Q: The target is Veg protein, a small bacterial protein; the chain used here, possibly one domain of it, is MARNALLDIKRSLDGHIGERILLKANGGRRKTVERSGILEETYPSVFVVKLDDDQLFERVSYSYADILTETVELTVCRENEHIRITFVQQ
The starting binder, a minibinder of 89 residues, is GEEEERYVIIVIARIGGIQGTISAEDVEELPDEEQIREAARDGYRELRRRLRERGIRVKEIRISVIVVDANDDDGEPLYDAPDLIFRDQ

Modelled complex:
């Protein structure tokens, strides 16, 4: 069950490798961290984003579980639209 | 088909609620605990160097290492090693 949901998320991201994305994650105490970049790689359990402007890190990675639990929100930014990658279990 | 013959060692650093990926390395054999620990230490040294160059001080750096099997389409990570925690004196 949860495994199929994670694979579905991965497959959705596979189609967006090379596209610009926005990541929105909980940064801790009263903080939301927003980062943007290019979806660089979709490994079996984690994906990697090459960050646009990095003060500390060139890349960030999250698991597909992070998307499933909404620990991180991922939005694909295409020409005139933004597509948020989400998954709702039954 | 083609033998990927490799795993990927992904070193992740976390400072507070902000994380970043320091490295992702393809390797032919499943790394053992010593190799994972060394990857974590290497990542810590590199991050500390970058922080010092930028004049950034932090209380704690948490290093996680994830190993994935590039040939496993189920996508579960192979290692769940304990995080290494580095604290500034």
């Amino acid at each position: 069950m949860a495994r199929n949901a994670l694979l579905d998320i991965k497959r959705s991201l596979d189609g967006h490798i090379g596209e610009r994305i926005l990541l929105k994650a909980n940064g801790g105490r009263r903080k939301t961290v927003e980062r943007s970049g290019i979806l660089e790689e979709t490994y079996p359990s984690v994906f990697v984003v090459k960050l646009d402007d990095d003060q500390l890190f060139e890349r960030v990675s999250y698991s597909y579980a992070d998307i499933l639990t909404e620990t991180v929100e991922l939005t694909v930014c295409r020409e005139n639209e933004h597509i948020r990658i989400t998954f709702v279990q039954q | 088909g083609e033998e990927e013959e490799r795993y990927v060692i992904i070193v992740i650093a976390r400072i507070g609620g902000i994380q970043g990926t320091i490295s992702a390395e393809d390797v032919e054999e499943l790394p053992d605990e010593e190799q994972i620990r060394e990857a974590a230490r290497d990542g810590y040294r590199e991050l500390r160097r970058r922080l010092r160059e930028r004049g950034i001080r932090v209380k704690e750096i948490r290093i996680s290492v994830i190993v994935v099997d590039a040939n496993d389409d189920d996508g579960e990570p192979l290692y769940d090693a304990p995080d290494l925690i580095f604290r500034d004196q």
What does the binding site look like?

A: It is a mixed surface. Tyr43, Pro44, Leu56 and Phe57 of the target offer greasy and aromatic contact from its loops, while the strand residues Arg59, Val60, Ser61 and Tyr62 offer backbone and polar partners. Arg35 adds positive charge on another strand, and Arg3, Leu6 and Leu7 line a helix at the edge.

Q: How does the starting binder meet it, and how are changes judged?

A: Its strand residues Val8 and Ile10 rest against the target's Tyr43, and Ala13, Ile18 and Leu47 reach Phe57. Gln19 and Thr21 hydrogen-bond along the target's strands, Arg54 meets Gln55, and the loop around Asp74, Gly75 and Pro77 meets Arg3 and Ser45. The complexes are computed models, and each verdict on binding is read from those models, not from an experiment.

Q: The first design carries I10V and Q19K, both on binder strands. Compared with the working design, here the starting binder, which is predicted to bind more tightly?

A: The working design does, in the prediction, so it stays. Ile10 lies against the target's Tyr43, whereas Val10 only brushes Ser61; valine's shorter side chain may give up that reach. Lys19 keeps Gln19's hydrogen bonds to Arg35 and to the backbone of Ser61, and its contact with Val60, but loses Tyr62. The two mutations share the result.

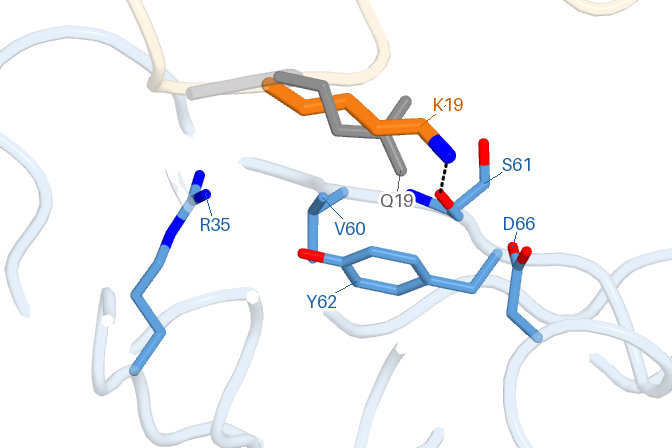
Close-up of Q19K with the target's Arg35, Val60, Ser61, Tyr62 and Asp66; the old side chain is gray, the new one orange and the target's residues blue. Each close-up shows one of several predicted models, with close polar atoms joined by dashes; the discussion ignores those that don't recur across predictions.

Q: Next come V8E and A24R, on neighboring strands. Do they weaken or strengthen the predicted grip?

A: They weaken it greatly, by prediction, and the working design is unchanged. Val8 sits against the target's Tyr43, and Ala24 lies at the edge of the same residue. With both replaced, the model settles on no reliable arrangement, so the new contacts can't be read. Putting a charge where greasy Val8 meets an aromatic ring is a plausible cause, but A24R adds a charge too.

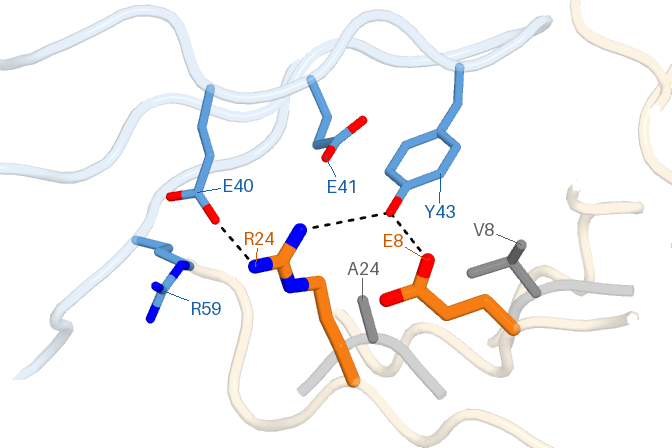
Close-up of A24R and V8E with the target's Glu40, Glu41, Tyr43 and Arg59.

Q: Which direction does the predicted affinity move with G20N and V68S, on two different binder strands?

A: Sharply downward, so this design is set aside. Gly20 runs close to the target's Phe57, Arg59 and Val60, and Val68 lies near Tyr43 and Ser45, all in slight contact. The variant's placement is too uncertain to show what replaces those contacts. Serine is less greasy than valine beside Tyr43, which may contribute, but nothing here separates the two mutations.

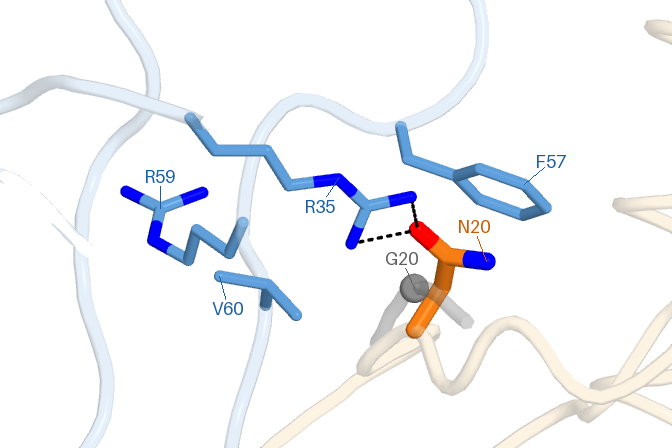
Close-up of G20N with the target's Arg35, Phe57, Arg59 and Val60.

Q: Does G20W, on the strand, with R54T, on the helix, reduce how well the binder is predicted to hold on?

A: No, the predicted hold is about the same, and the working design stays. Trp20 gains broad contact with the target's Leu51, Leu56, Phe57 and Val60. Against that, Thr54 loses Arg54's contact and hydrogen bond at Gln55, Ala13 leaves Phe57, and Gln19 exchanges its bond to Arg35 for one to Ser61. The gains and losses seem to offset each other.

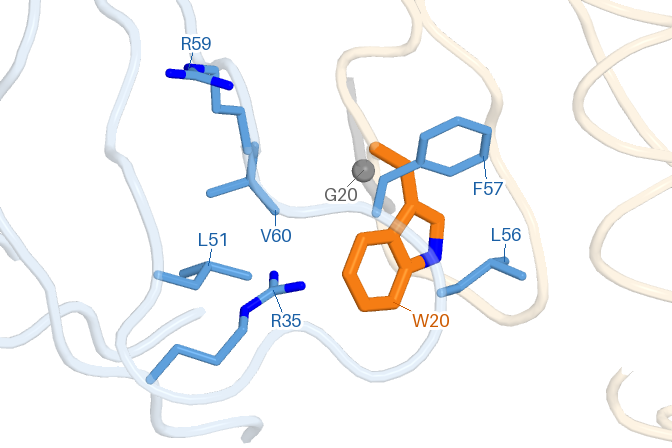
Close-up of G20W with the target's Arg35, Leu51, Leu56, Phe57, Arg59 and Val60.

Q: Compare the design with T21E, on a strand, and E76Q, in a loop, with the working design: which is expected to bind more tightly?

A: The working design is, so it is kept. Glu21 retains the backbone pairing with the target's Arg59 and a hydrogen bond to Ser61, but loses Thr21's contact with Val60 and its bond to the Ser61 backbone. A charged side chain may be less at ease beside greasy Val60. Gln76 gains contact with Arg3, while Asp74 loses its own contact there and Gly75 one of its bonds to Ser45.

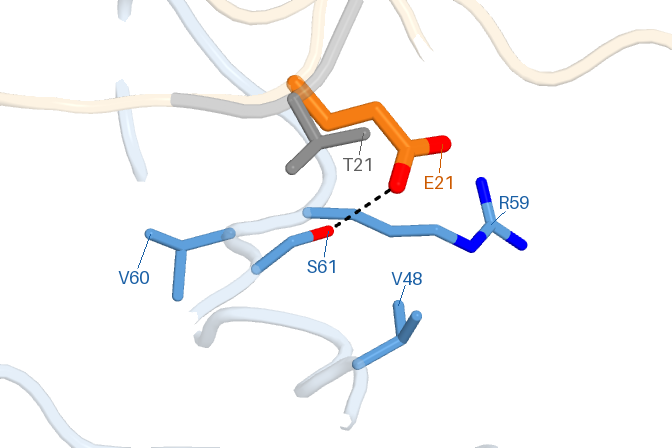
Close-up of T21E with the target's Val48, Arg59, Val60 and Ser61.

Q: I56L and E76N both fall in loops. Do they weaken or strengthen the predicted grip?

A: Neither; the modelled grip is essentially unchanged, and nothing is carried forward. Ile56 touches the target's Leu56, while Leu56 of the binder finds no lasting partner. Asn76 keeps a slight contact with Ser45 but not Glu76's slight contact with Arg3. These contacts probably contribute little, since losing them together costs nothing visible.

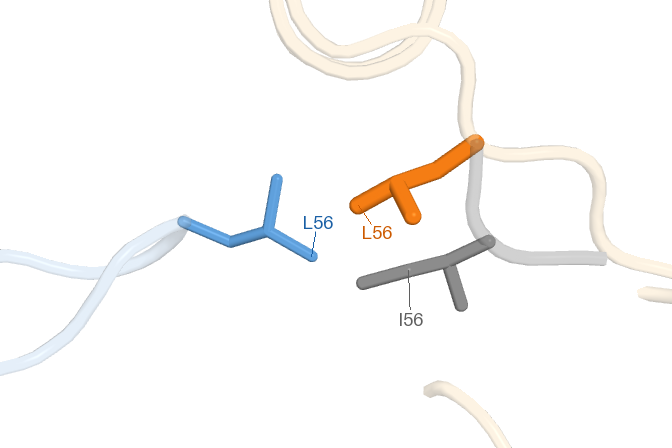
Close-up of I56L with the target's Leu56.

Q: Which way does the predicted affinity move with L47M and R54N, both on the helix?

A: Nowhere clear; the two designs come out about equal, and the working design stays. Met47 keeps Leu47's contact with the target's Phe57 and adds Leu56. Asn54 still rests against Gln55 but loses Arg54's hydrogen bond to its backbone. Val68 also gains contact with Pro44. Methionine, greasy like leucine, appears to suit the same pocket.

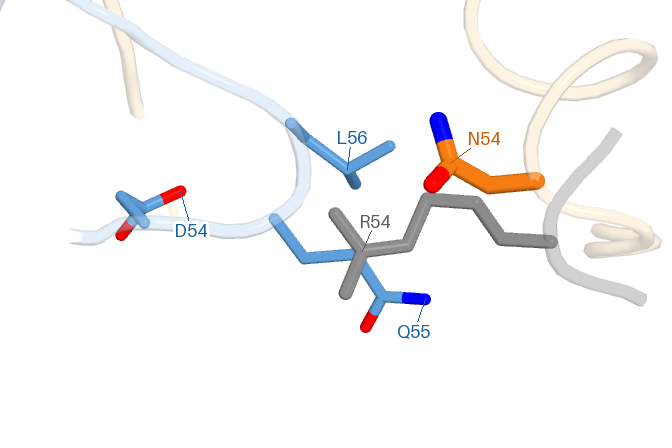
Close-up of R54N with the target's Asp54, Gln55 and Leu56.

Q: Do G16Q and P77Q, in two separate loops, reduce the predicted hold?

A: No, it is predicted to be about the same, with no change to the working design. Residue 16 has no steady contact with the target as either glycine or glutamine. Pro77 lies against Ser45, and Gln77 makes only slight contact with Ser45 and Val46. Gly75 loses a bond to Ser45, while Leu47 gains the target's Leu56. This edge of the interface seems tolerant.

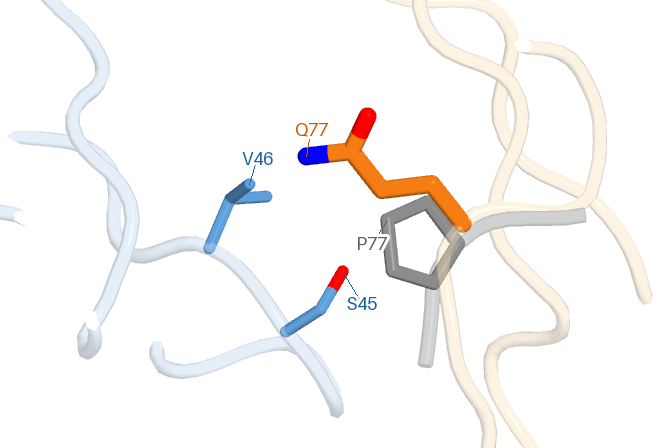
Close-up of P77Q with the target's Ser45 and Val46.

Q: With A13Y on the first strand and D73N in a loop, which is predicted to bind more tightly, this design or the working one?

A: The working design, which therefore remains. Tyr13 touches both Leu56 and Phe57 of the target, where Ala13 touches only Phe57, so more contact doesn't bring a better prediction. The larger side chain may disturb its surroundings: Gln19 loses Val60 and Arg54 loses Gln55. Farther off, Asp74 loses its contact with Arg3. Asn73 makes only slight contacts, as Asp73 does.

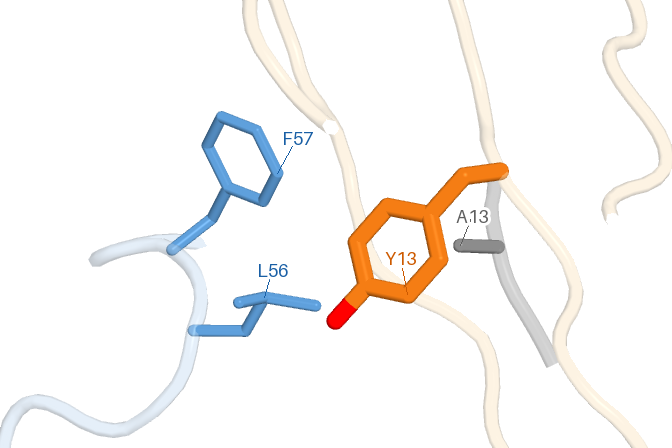
Close-up of A13Y with the target's Leu56 and Phe57.

Q: I18R and Q19R are adjacent on the second strand. Is the predicted grip weaker or stronger?

A: It is weaker, and the working design stands. Ile18 nestles against the target's Val33 and Phe57. Arg18 gives up both and lies near Arg35, a like charge, though it gains a salt bridge with Asp54 and contact with Leu56. Arg19 keeps all of Gln19's listed contacts. Repulsion from Arg35 is a likely cost at position 18, but the mutations aren't tested apart.

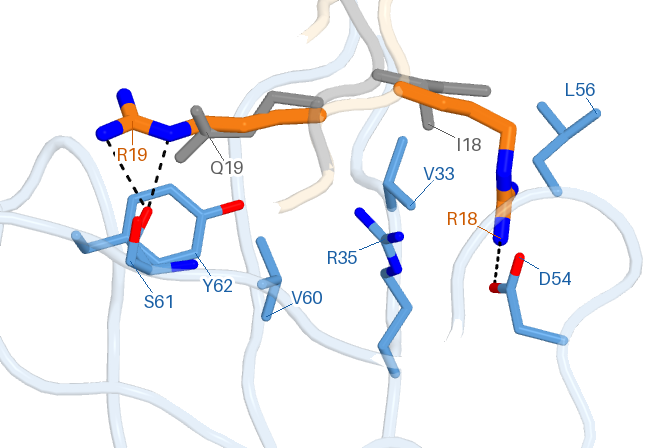
Close-up of Q19R and I18R with the target's Val33, Arg35, Asp54, Leu56, Val60, Ser61 and Tyr62.

Q: Which direction does the predicted affinity take with R50D, on the helix, and A70G, in a loop?

A: Neither up nor down to any clear degree, so the working design is retained. Arg50 has only slight contact with the target's Leu56, and Asp50 has none that lasts. Residue 70 skims Pro44 as either alanine or glycine. Ala24 gains Tyr43, while Gln19 loses Tyr62 and Arg54 loses its contact with Gln55. The changes are small on both sides.

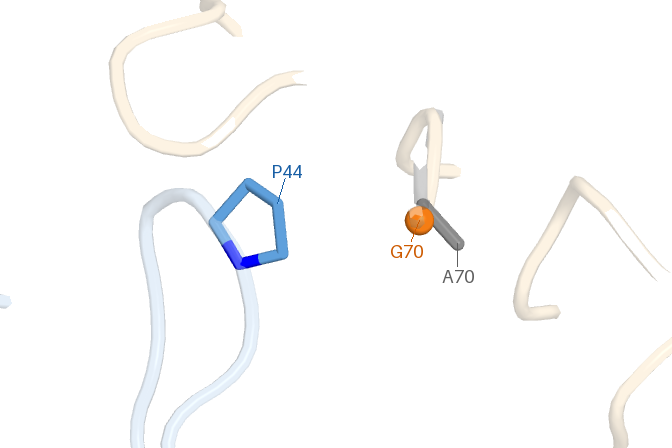
Close-up of A70G with the target's Pro44.

Q: Does the pair T21N, on the second strand, and D74E, in a loop, reduce the predicted hold?

A: No, the hold is predicted to become firmer, and both mutations are carried into the working design. Asn21 keeps Thr21's hydrogen bonds to the target's Arg59 and Ser61 and adds contact with Ser61. Glu74 gives up Asp74's salt bridge with Arg3 for a backbone hydrogen bond to it, and gains Leu7. Val68 also reaches Tyr43, though Gly75 loses a bond to Ser45. Asparagine's small, polar side chain seems to suit Ser61, but credit belongs to the pair.

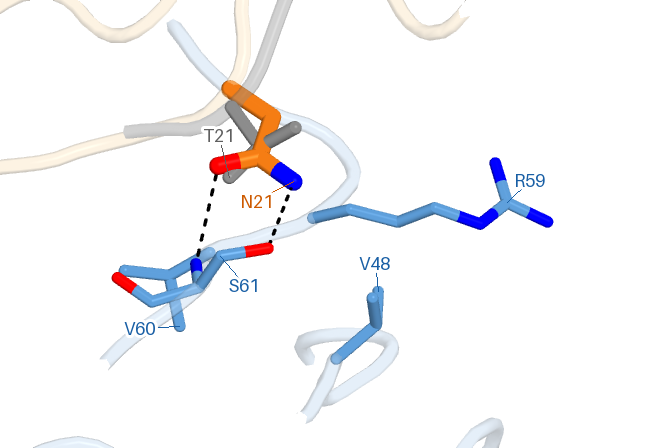
Close-up of T21N with the target's Val48, Arg59, Val60 and Ser61.

Q: From that working design, take Q19R and N21I, both on the second strand. Which is predicted to bind more tightly?

A: The working design, by a wide margin, so this pair is dropped. Ile21 keeps the backbone pairing with the target's Arg59 and adds contact with Val48, but its greasy side chain can't make Asn21's hydrogen bonds to Ser61, a likely loss. Arg19 gains a salt bridge with Asp66, yet loses contact with Val60 and Tyr62. The share due to each is unresolved.

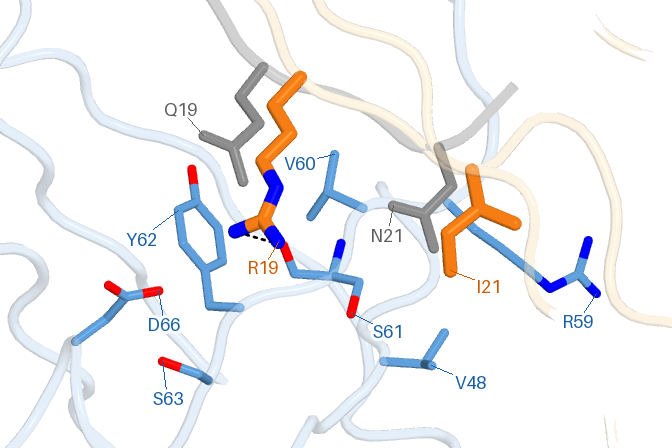
Close-up of N21I and Q19R with the target's Val48, Arg59, Val60, Ser61, Tyr62, Ser63 and Asp66.

Q: Do G17I, in a loop, and R50Y, on the helix, weaken or strengthen the predicted grip?

A: They weaken it severely, and the working design is untouched. Gly17 passes close to the target's Gly27 and Val33, and in the working design Arg50 hydrogen-bonds to the backbone of Leu56. The variant's pose is too doubtful to yield new contacts. Isoleucine adds bulk where glycine has no side chain, a possible problem, but R50Y may matter as well.

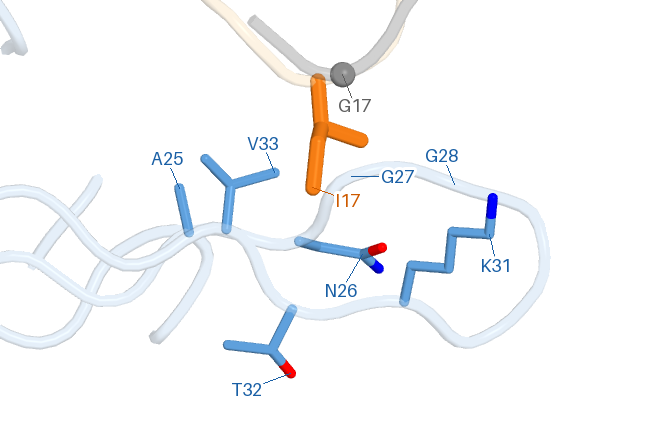
Close-up of G17I, with the variant laid onto the earlier design's pose, beside the target's Ala25, Asn26, Gly27, Gly28, Lys31, Thr32 and Val33.

Q: Which way does the predicted affinity go with A13L, on the first strand, and D73Q, in a loop?

A: Downward, so neither mutation is kept. Leu13 touches the target's Phe57 just as Ala13 does. Asp73 has a salt bridge with Lys10 in the working design, and neutral Gln73 can offer only a hydrogen bond, which may be weaker. Gln19 loses Val60 and Asn21 loses its contact with Ser61, while Ile12 gains Ser61 and Arg50 gains a salt bridge with Glu58.

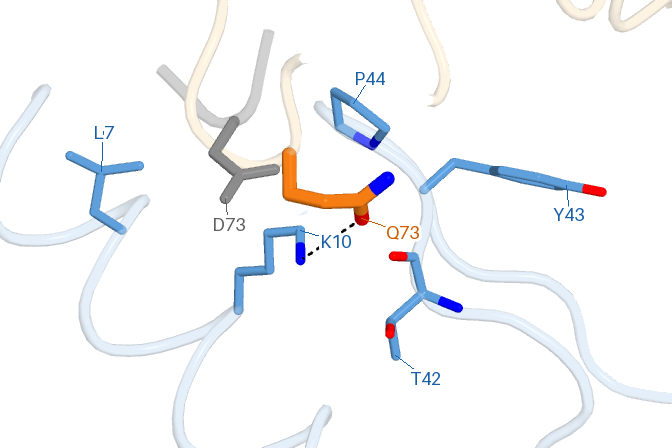
Close-up of D73Q with the target's Leu7, Lys10, Thr42, Tyr43 and Pro44.

Q: Does I18L, on the second strand, with R54Y, on the helix, reduce the predicted hold?

A: No, it is predicted to stay about level, and the working design doesn't change. Leu18 keeps the target's Phe57 and trades Val33 for Arg35. Tyr54 rests against Gln55 but lacks Arg54's hydrogen bond to its backbone. Leucine is as greasy and nearly the same shape as isoleucine, which may be why position 18 accepts it.

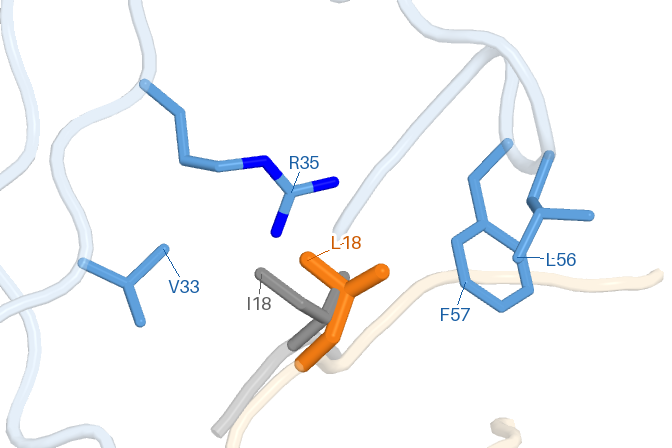
Close-up of I18L with the target's Val33, Arg35, Leu56 and Phe57.

Q: Set A13I, on the first strand, and L51F, on the helix, against the working design. Which is predicted to bind more tightly?

A: The working design, and by a large margin, so it stays. There, Ala13 lies against the target's Phe57 and the binder's Leu51 against Leu56. With both enlarged, the model offers no trustworthy placement and so no contacts to compare. Added size in a close-fitting region is a reasonable suspicion, but it can't be pinned on one residue.

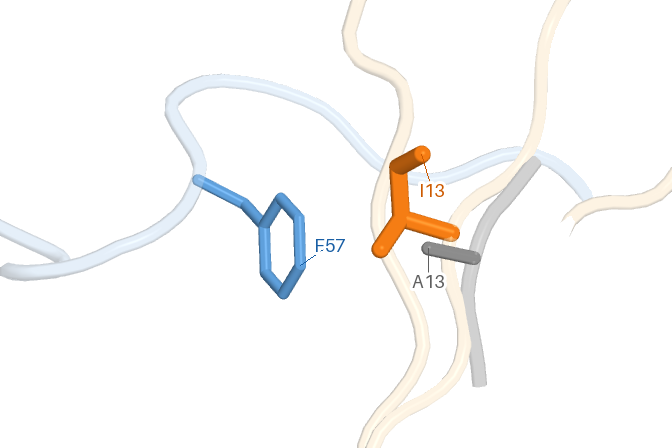
Close-up of A13I with the target's Phe57.

Q: A70V and D72S lie in the same loop. Do they weaken or strengthen the predicted grip?

A: They strengthen it, and both join the working design. Ala70 and Asp72 only skim the target's Pro44. Val70 instead settles against Tyr43, and Ser72 makes fuller contact with Pro44. Glu74 loses its hydrogen bond to Arg3 and its contact with Leu7, yet the overall prediction still improves. Valine's greasier surface probably suits Tyr43, though the gain belongs to the two mutations together.

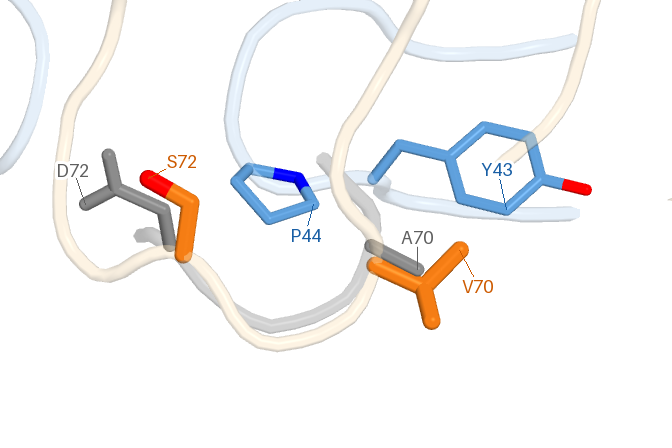
Close-up of A70V and D72S with the target's Tyr43 and Pro44.

Q: Which design is the overall best, and how does it compare with the start?

A: It is the last working design, carrying T21N, D74E, A70V and D72S, and it is predicted to bind far better than the start. Its sequence is GEEEERYVIIVIARIGGIQGNISAEDVEELPDEEQIREAARDGYRELRRRLRERGIRVKEIRISVIVVDVNSDEGEPLYDAPDLIFRDQ
The modelled interface is confident. Val8, Ile10, Val68 and Val70 gather around the target's Tyr43, Ser72 meets Pro44, and Ala13, Ile18, Ile22 and Leu47 surround Phe57. Gln19 and Asn21 supply the hydrogen bonds along the strands.

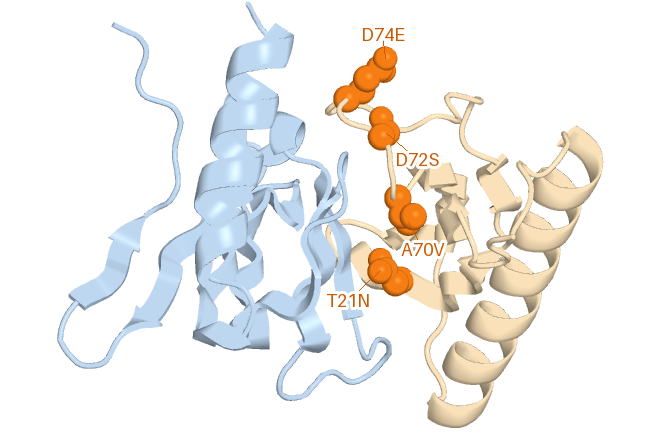
The whole final complex, with the target pale blue, the binder pale orange and the side chains that differ from the start as orange spheres.

Q: What, then, does this target want from a binder?

A: The predictions favor a greasy cluster around Tyr43, from positions 8, 10, 68 and 70. Valine at 70 is part of an improvement, while the designs that shorten residue 10, charge residue 8 or make residue 68 polar all fare worse, each with a second mutation. Around Phe57, position 18 favors an uncharged, greasy side chain: leucine holds level, arginine does not. Leucine or methionine serves at 47. Alanine looks best at 13, since tyrosine, leucine and isoleucine all come in losing pairs.

Along the strands, position 21 favors a small polar side chain that can bond to Ser61. Asparagine appears in a winning pair, and glutamate and isoleucine in losing ones. Glutamine remains the safest choice at 19, as neither lysine nor arginine brings a gain. In the loops, serine at 72 sits well by Pro44, and an acid at 73 near Lys10 seems worth keeping. Positions 16, 54, 56 and 77 look tolerant.

What to avoid is charge against the greasy patches, extra bulk at 13 and probably at 17, and the assumption that more contact means better binding. Position 20 stays puzzling: tryptophan is tolerated, yet asparagine falls in a pair that fails badly. Because every design changes two residues, these are leanings to test one mutation at a time.